Mutations in a nanobody against a Roadblock/LAMTOR2 domain protein

The target is a Roadblock/LAMTOR2 domain-containing protein from Gammaproteobacteria.

Target sequence: MSNSLHENIEVIESGYEFLLAYAAQGRESDDGSDTRATLSRMSDATVAIVTSLGDEDGEFPAVVVDDSRKAGAAIRLVLGQDKISSELVDNLNASIHLRALLTDLFLLSETGNSNQRD

Starting nanobody: QVQLVESGGALVQPGGSLRLSCAASGFTSSISSDRWYRQAPGKEREWVATIYSRSGFTAYEDSVKGRFTISRDDARNTVYLQMNSLKPEDTAVYYCAKGGINPGGELFIYSWGQGTQVTVSS

All structures and outcomes here are computed rather than measured, so every effect on binding is a prediction.

The first variant, R35Y/S55N/P103M, ranks far lower than the starting design, which remains the running best. Originally, binder Arg35 in CDR1 forms a salt bridge with target Glu17, Ser55 in CDR2 hydrogen-bonds to target Glu10, and Pro103 in CDR3 rests against target Phe106. The variant cannot be placed reliably on the target. Removing the positive charge opposite Glu17 is a plausible cost, but the mutations cannot be judged separately.

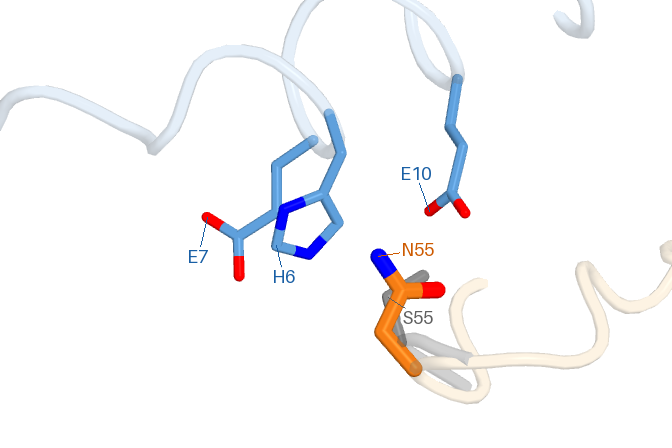
S55N is overlaid on the earlier pose near target His6, Glu7 and Glu10, with the old side chain gray, the new one orange and target residues blue. These views use one predicted model apiece and draw its polar contacts as dashes; some don't hold up in repeat predictions, and the text doesn't count them.

I31L, in CDR1, is predicted to be harmless, ranking about level with the start, and is not kept. Neither isoleucine nor leucine makes a lasting contact with the target, which probably explains why exchanging these similar hydrophobic side chains matters so little.

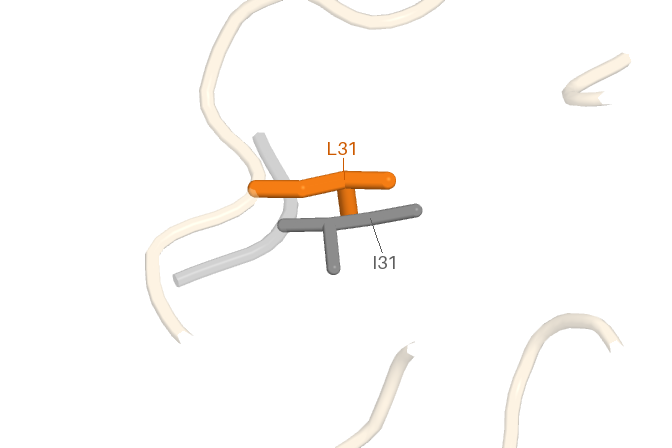
I31L is shown with no target residue near enough to draw.

N102G ranks higher and becomes the running best. In CDR3, binder Asn102 only grazes target Phe106, and the glycine lightly touches target Leu102 and Phe106. Elsewhere, binder Arg35 loses its packing against target Glu17 while keeping the salt bridge, and binder Tyr52 loses its hydrogen bond to target Glu13. These contacts do not explain the gain. Glycine may let the loop adopt a backbone shape that suits this helical surface better.

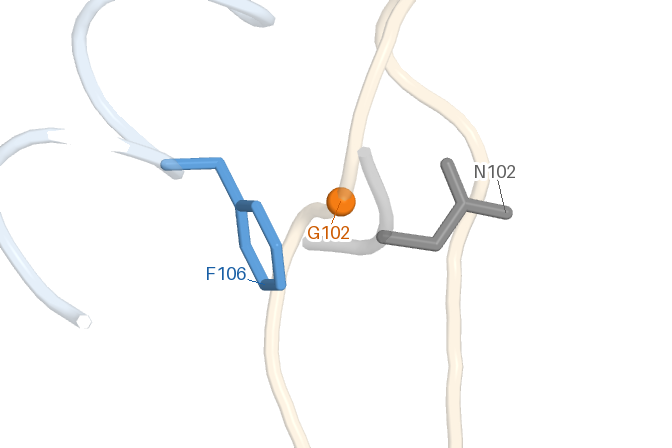
N102G is shown beside target Phe106.

A59T/I101W/L107K is predicted to be very harmful and is dropped. In the running best, CDR3 residue Ile101 lies against target Glu13, Tyr16 and Glu17, while binder Ala59 and Leu107 brush target Ser14 and Glu17, respectively. No dependable arrangement emerges for the variant. Tryptophan may be too large for the space at 101, and whatever attraction lysine offers near Glu17 does not rescue the combination.

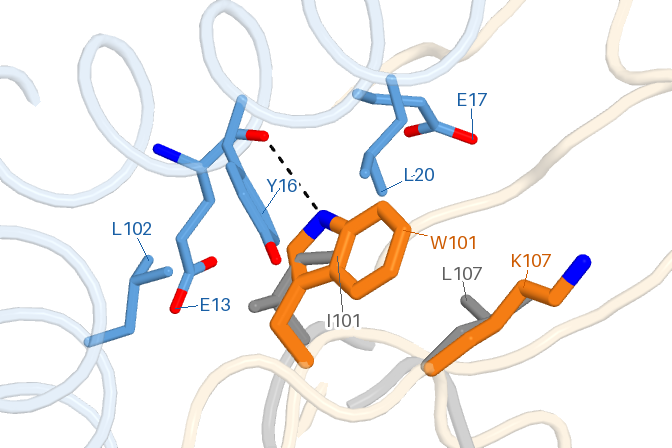
I101W and L107K are shown with target Glu13, Tyr16, Glu17, Leu20 and Leu102.

On its own, I101M ranks lower than the running best and is not kept. Methionine preserves the packing against target Glu13 and Tyr16 but gives up isoleucine's contact with Glu17. In this background, the branched, less flexible isoleucine seems to fit the helix surface better.

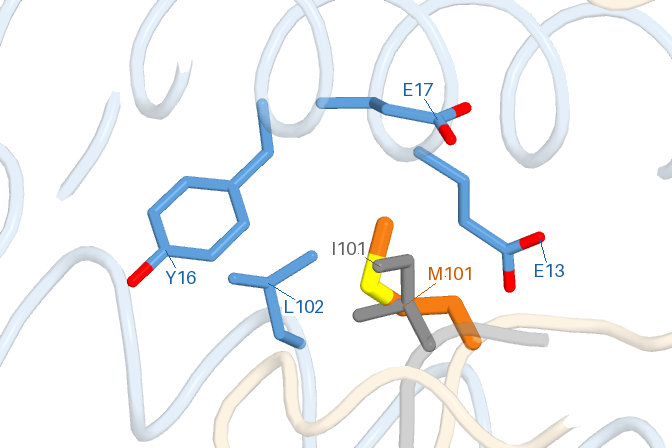
I101M is shown among target Glu13, Tyr16, Glu17 and Leu102.

S53T leaves the ranking essentially unchanged, and the running best stands. Although its CDR2 neighbors touch the target, position 53 makes no persistent contact as either serine or threonine. The added methyl group apparently has nothing to engage or obstruct.

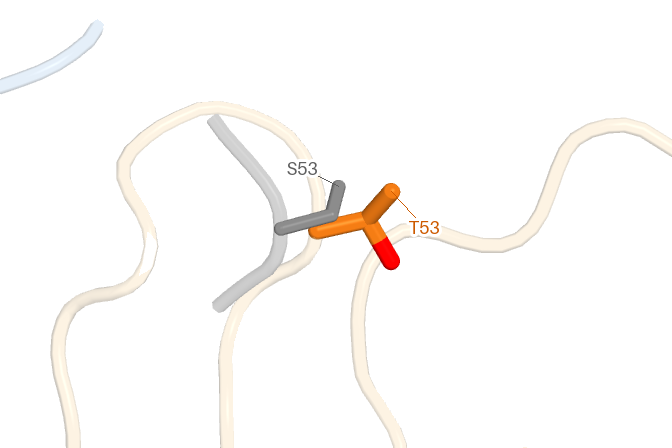
S53T is shown without target residues, as none lies close enough.

R35N/G102S/G105I ranks far lower and is discarded. Asparagine cannot reproduce the salt bridge from binder Arg35 to target Glu17. The other mutations add side chains to CDR3 glycines that skim the target, Gly102 at its Leu102 and Phe106, and Gly105 at its Tyr16 and Leu102. Lost charge pairing and a more restricted loop could both contribute, but the variant's placement is too uncertain to tell.

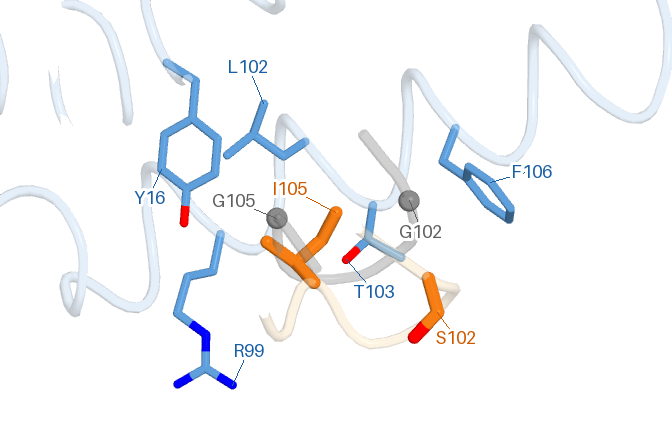
G105I and G102S are shown with target Tyr16, Arg99, Leu102, Thr103 and Phe106.

The single mutation S55Y is predicted to be very harmful, so serine stays. Binder Ser55 hydrogen-bonds to target Glu10 through both its backbone and its side chain, whereas the tyrosine variant has no trustworthy docked position. Tyrosine also carries a hydroxyl, but holds it much farther out on a bulky ring. The likely lesson is that Glu10 is best met by a short donor close to the CDR2 backbone.

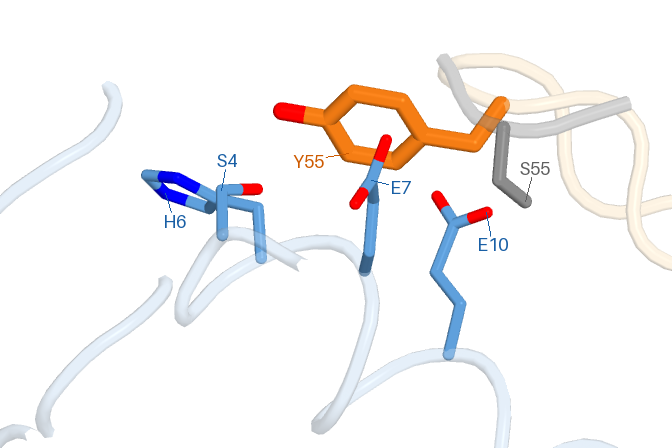
S55Y is shown near target Ser4, His6, Glu7 and Glu10.

R54K is predicted to be harmless, with no clear gain, and is not carried forward. Binder Arg54 in CDR2 leans on target His6, while lysine makes only glancing contact with target Glu10 and Asp118. Binder Tyr37 also gains a hydrogen bond to target Glu17. The His6 contact therefore looks replaceable, at least when the positive charge is preserved.

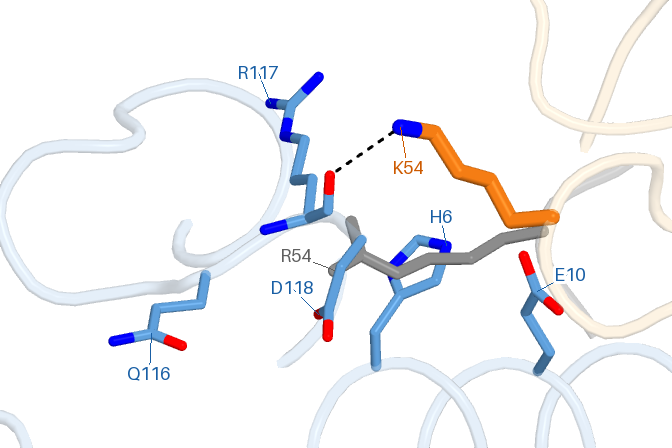
R54K is shown with target His6, Glu10, Gln116, Arg117 and Asp118.

With P103K/G105V/L107H, the design ranks far lower, and the running best is unchanged. Binder Pro103 had offered a compact nonpolar ring to target Phe106, while binder Gly105 and Leu107 made only light contacts. The variant finds no well-defined position. A flexible, charged lysine and a branched valine could each reshape CDR3, though no mutation is isolated here.

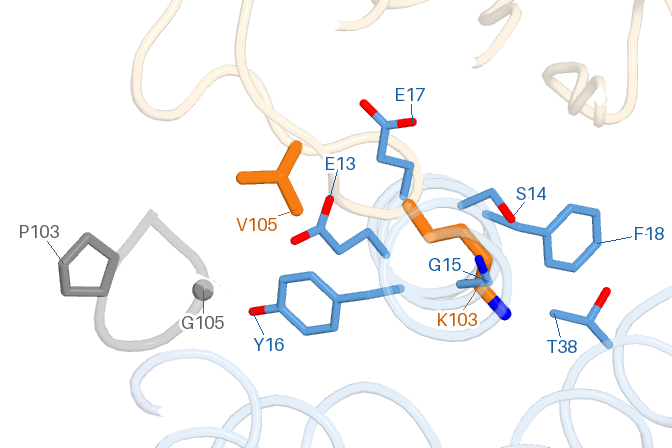
P103K and G105V are overlaid on the earlier pose, with target residues Glu13 through Phe18 and Thr38.

G104P ranks lower and is set aside. The backbone of binder Gly104 hydrogen-bonds to target Arg99 and Thr103, and proline retains only the bond to Arg99. Proline lacks a backbone NH and restricts how the chain can turn, either of which could explain the lost bond. A new hydrogen bond from binder Tyr37 to target Glu17 evidently does not compensate.

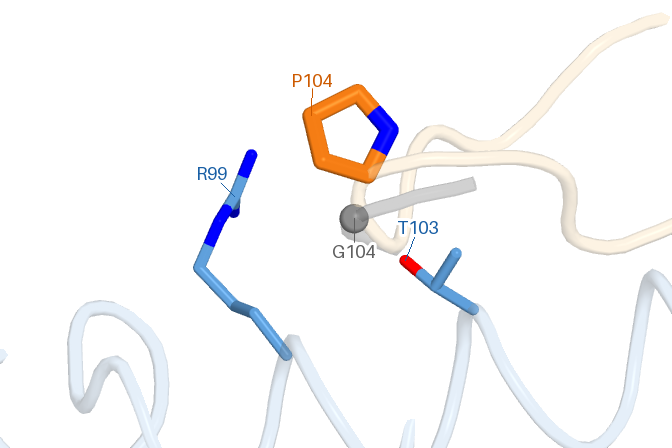
G104P is shown beside target Arg99 and Thr103.

F27E/P103N/G104Q is predicted to be harmful and is not adopted. Position 27 in CDR1 has no stable target contact before or after. Binder Asn103 still lies against target Phe106 and adds a backbone hydrogen bond to target Thr103, while binder Gln104 loses the Thr103 bond and keeps the one to target Arg99. Binder Arg35 and Tyr37 gain contacts with target Glu17, but framework Asp62 loses its hydrogen bond to target Ser33. These mixed changes give no clear cause, although the loss at 104 echoes G104P.

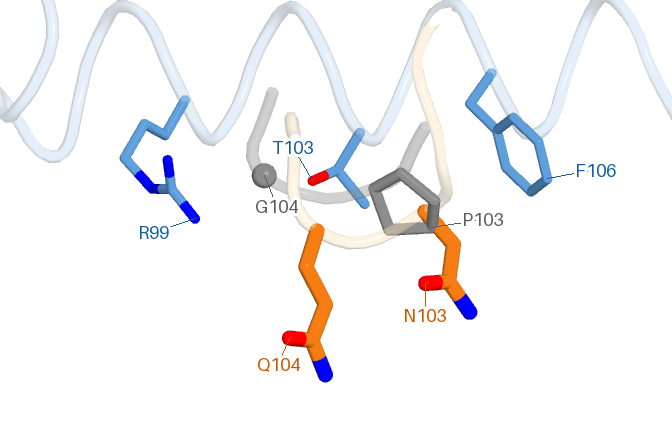
P103N and G104Q are shown with target Arg99, Thr103 and Phe106.

Y52W/P103A/G105K ranks far below the running best and is dropped. Binder Tyr52 lies across target Glu10, Glu13 and Ser14, where a larger indole ring may fit poorly. Alanine offers target Phe106 less surface than proline, and lysine introduces a charge where binder Gly105 approached target Tyr16 and Leu102. These remain possible causes only, because the modeled complex is unreliable.

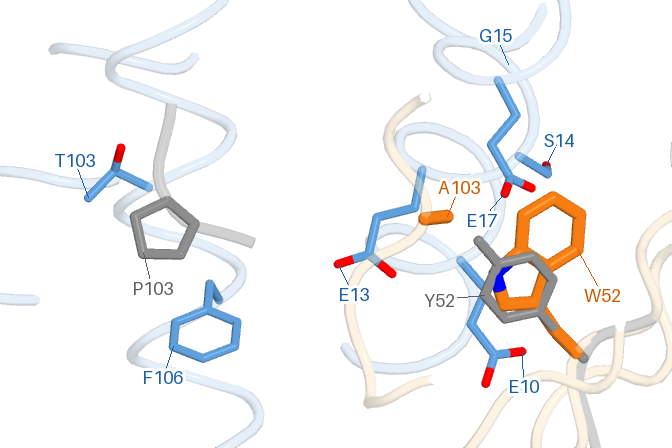
Y52W and P103A are overlaid on the earlier pose, with target residues including Glu10, Glu13, Ser14, Thr103 and Phe106.

S30Y/G102F/G104D is predicted to be very harmful and goes no further. Binder Ser30 in CDR1 has no regular contact to lose, but the other mutations replace the glycine that helped at 102 and the one whose backbone meets target Arg99 and Thr103. That makes CDR3 the more likely source of trouble, though there is no credible placement from which to read new contacts.

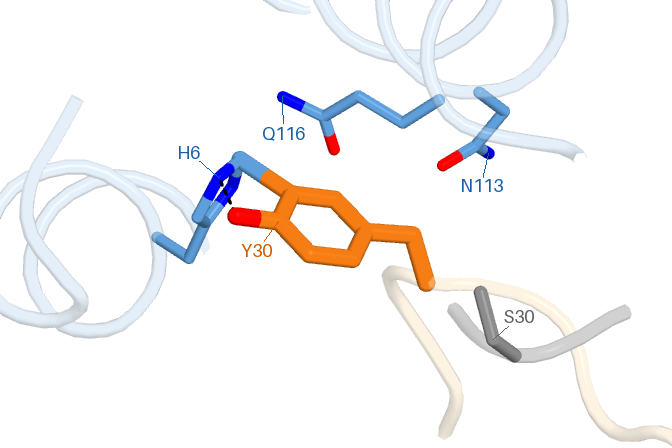
S30Y is shown with target His6, Asn113 and Gln116.

P103N/G104W/G105F ranks lower, leaving the running best in place. Binder Phe105 settles against target Tyr16, Arg99 and Leu102, making fuller contact than glycine did. However, binder Asn103 has no lasting contact, and Trp104 merely grazes target Arg99, without the former backbone hydrogen bonds. The nanobody shifts, bringing its Arg54 against target Glu10 and costing framework Trp47 its packing with target Glu17, Phe18 and Ala21. The aromatic bulk appears to buy local contact at the expense of the wider fit.

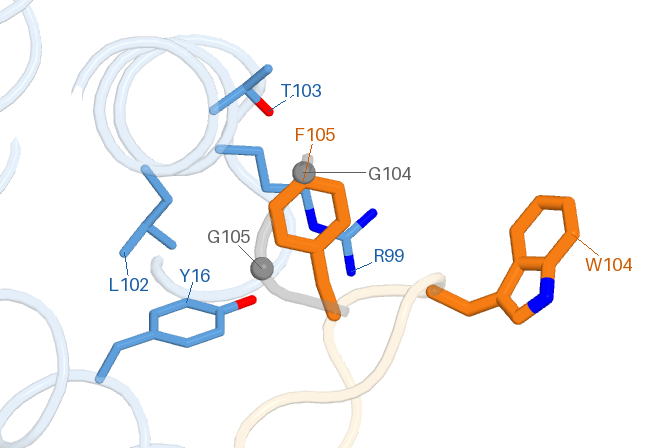
G105F and G104W are shown with target Tyr16, Arg99, Leu102 and Thr103.

F57V/I101L/G102T ranks far lower and is not retained. Valine shortens the CDR2 side chain that reached target Val11, leucine moves the branch point of the residue lying on target Glu13, Tyr16 and Glu17, and threonine restricts the backbone at binder position 102. How the variant would sit is unresolved. The result fits a preference for glycine at 102 without establishing it.

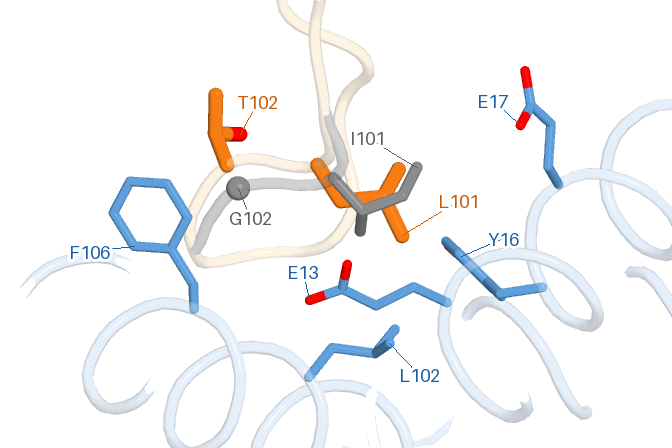
I101L and G102T are shown with target Glu13, Tyr16, Glu17, Leu102 and Phe106.

F57T/I101M/Y110D is predicted to be very helpful and becomes the running best. Binder Thr57 sits against target Glu10, where phenylalanine had contacted target Val11. Binder Met101 again touches target Glu13 and Tyr16 but not Glu17, and CDR3 position 110 has no sustained contact as either tyrosine or aspartate. Elsewhere, binder Arg35 regains its packing against target Glu17, Tyr52 recovers its hydrogen bond to target Glu13, and Ala59 closes onto target Ser14.

A smaller, polar residue at 57 may let CDR2 seat more closely on the helix, although an indirect effect of Asp110 is also possible. Since I101M alone ranks lower, the gain presumably comes from its companions or from the combination, and no single mutation can take the credit.

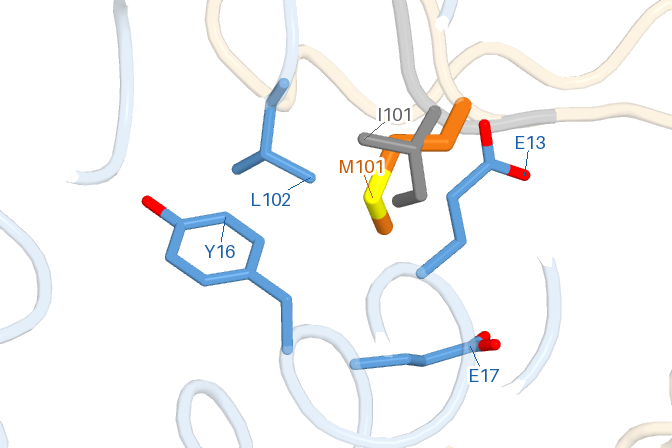
I101M is shown with target Glu13, Tyr16, Glu17 and Leu102.

Y52N ranks lower than this new running best, so tyrosine stays. Binder Tyr52 covers target Glu10 and Ser14 and hydrogen-bonds to Glu13. The shorter asparagine keeps the Glu10 contact but bonds to Ser14 instead. Binder Thr57 and Ala59 lose their packing, and binder Asp62 comes near the like-charged target Asp34, although the backbone of binder Arg54 gains a hydrogen bond to target Glu10. Tyrosine's breadth and reach seem to help seat the neighboring residues too.

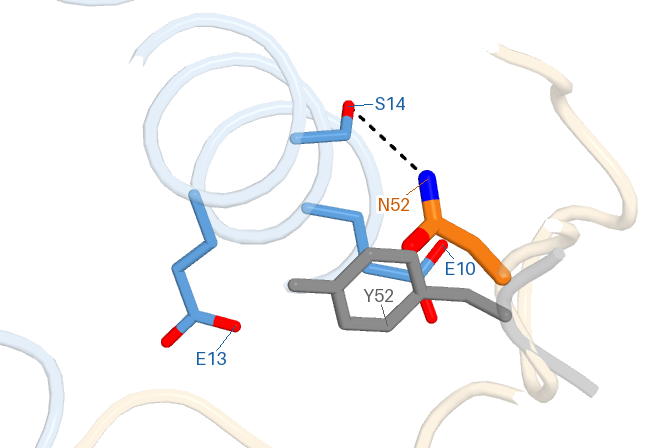
Y52N is shown beside target Glu10, Glu13 and Ser14.

The best design overall carries F57T/I101M/N102G/Y110D. It ranks far higher than the start, and its interface is predicted with confidence.

Final nanobody: QVQLVESGGALVQPGGSLRLSCAASGFTSSISSDRWYRQAPGKEREWVATIYSRSGTTAYEDSVKGRFTISRDDARNTVYLQMNSLKPEDTAVYYCAKGGMGPGGELFIDSWGQGTQVTVSS

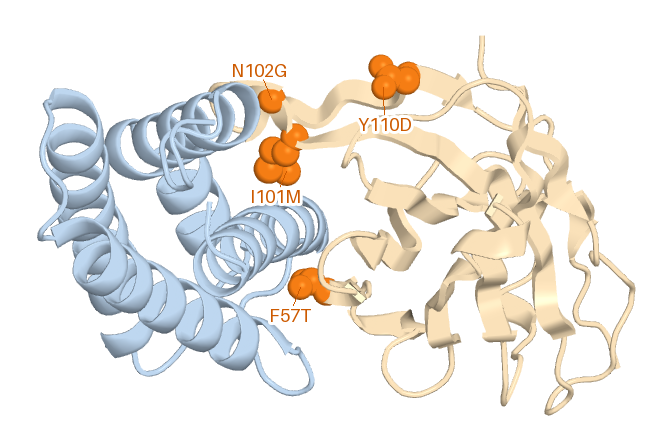
The final complex is shown with the target pale blue, the binder pale orange and the side chains changed by F57T/I101M/N102G/Y110D as orange spheres.

The predictions favor a binder that meets the target's acidic helical face with well-placed hydrogen-bond donors and a positive charge. Target Glu17 takes a salt bridge from binder Arg35 and hydrogen bonds from Trp47 and Thr50. Target Glu10 is served by the short hydroxyl side chain of binder Ser55, and target Glu13 by the longer reach of binder Tyr52, both preferences supported by single mutations. The framework contributes as well, though these positions are untested: Trp47 covers target Phe18 and Ala21, Glu61 bonds to target Gln25, and Asp62 and Lys65 form salt bridges with target Arg27 and Asp34, respectively.

In CDR3, the predictions favor a hydrophobic side chain at 101 against target Glu13 and Tyr16, followed by a compact loop: glycine at 102, proline at 103 against target Phe106, and glycine at 104 with its backbone bonded to target Thr103. Binder Thr57, Met101 and Asp110 are supported only as a set, while conservative changes at 31, 53 and 54 make little difference. The changes to avoid are a bulky ring at 55, shortening Tyr52 and proline at 104. On the less direct evidence of combined mutations, the predictions also disfavor removing Arg35 or adding side chains to the glycines at 102, 104 and 105.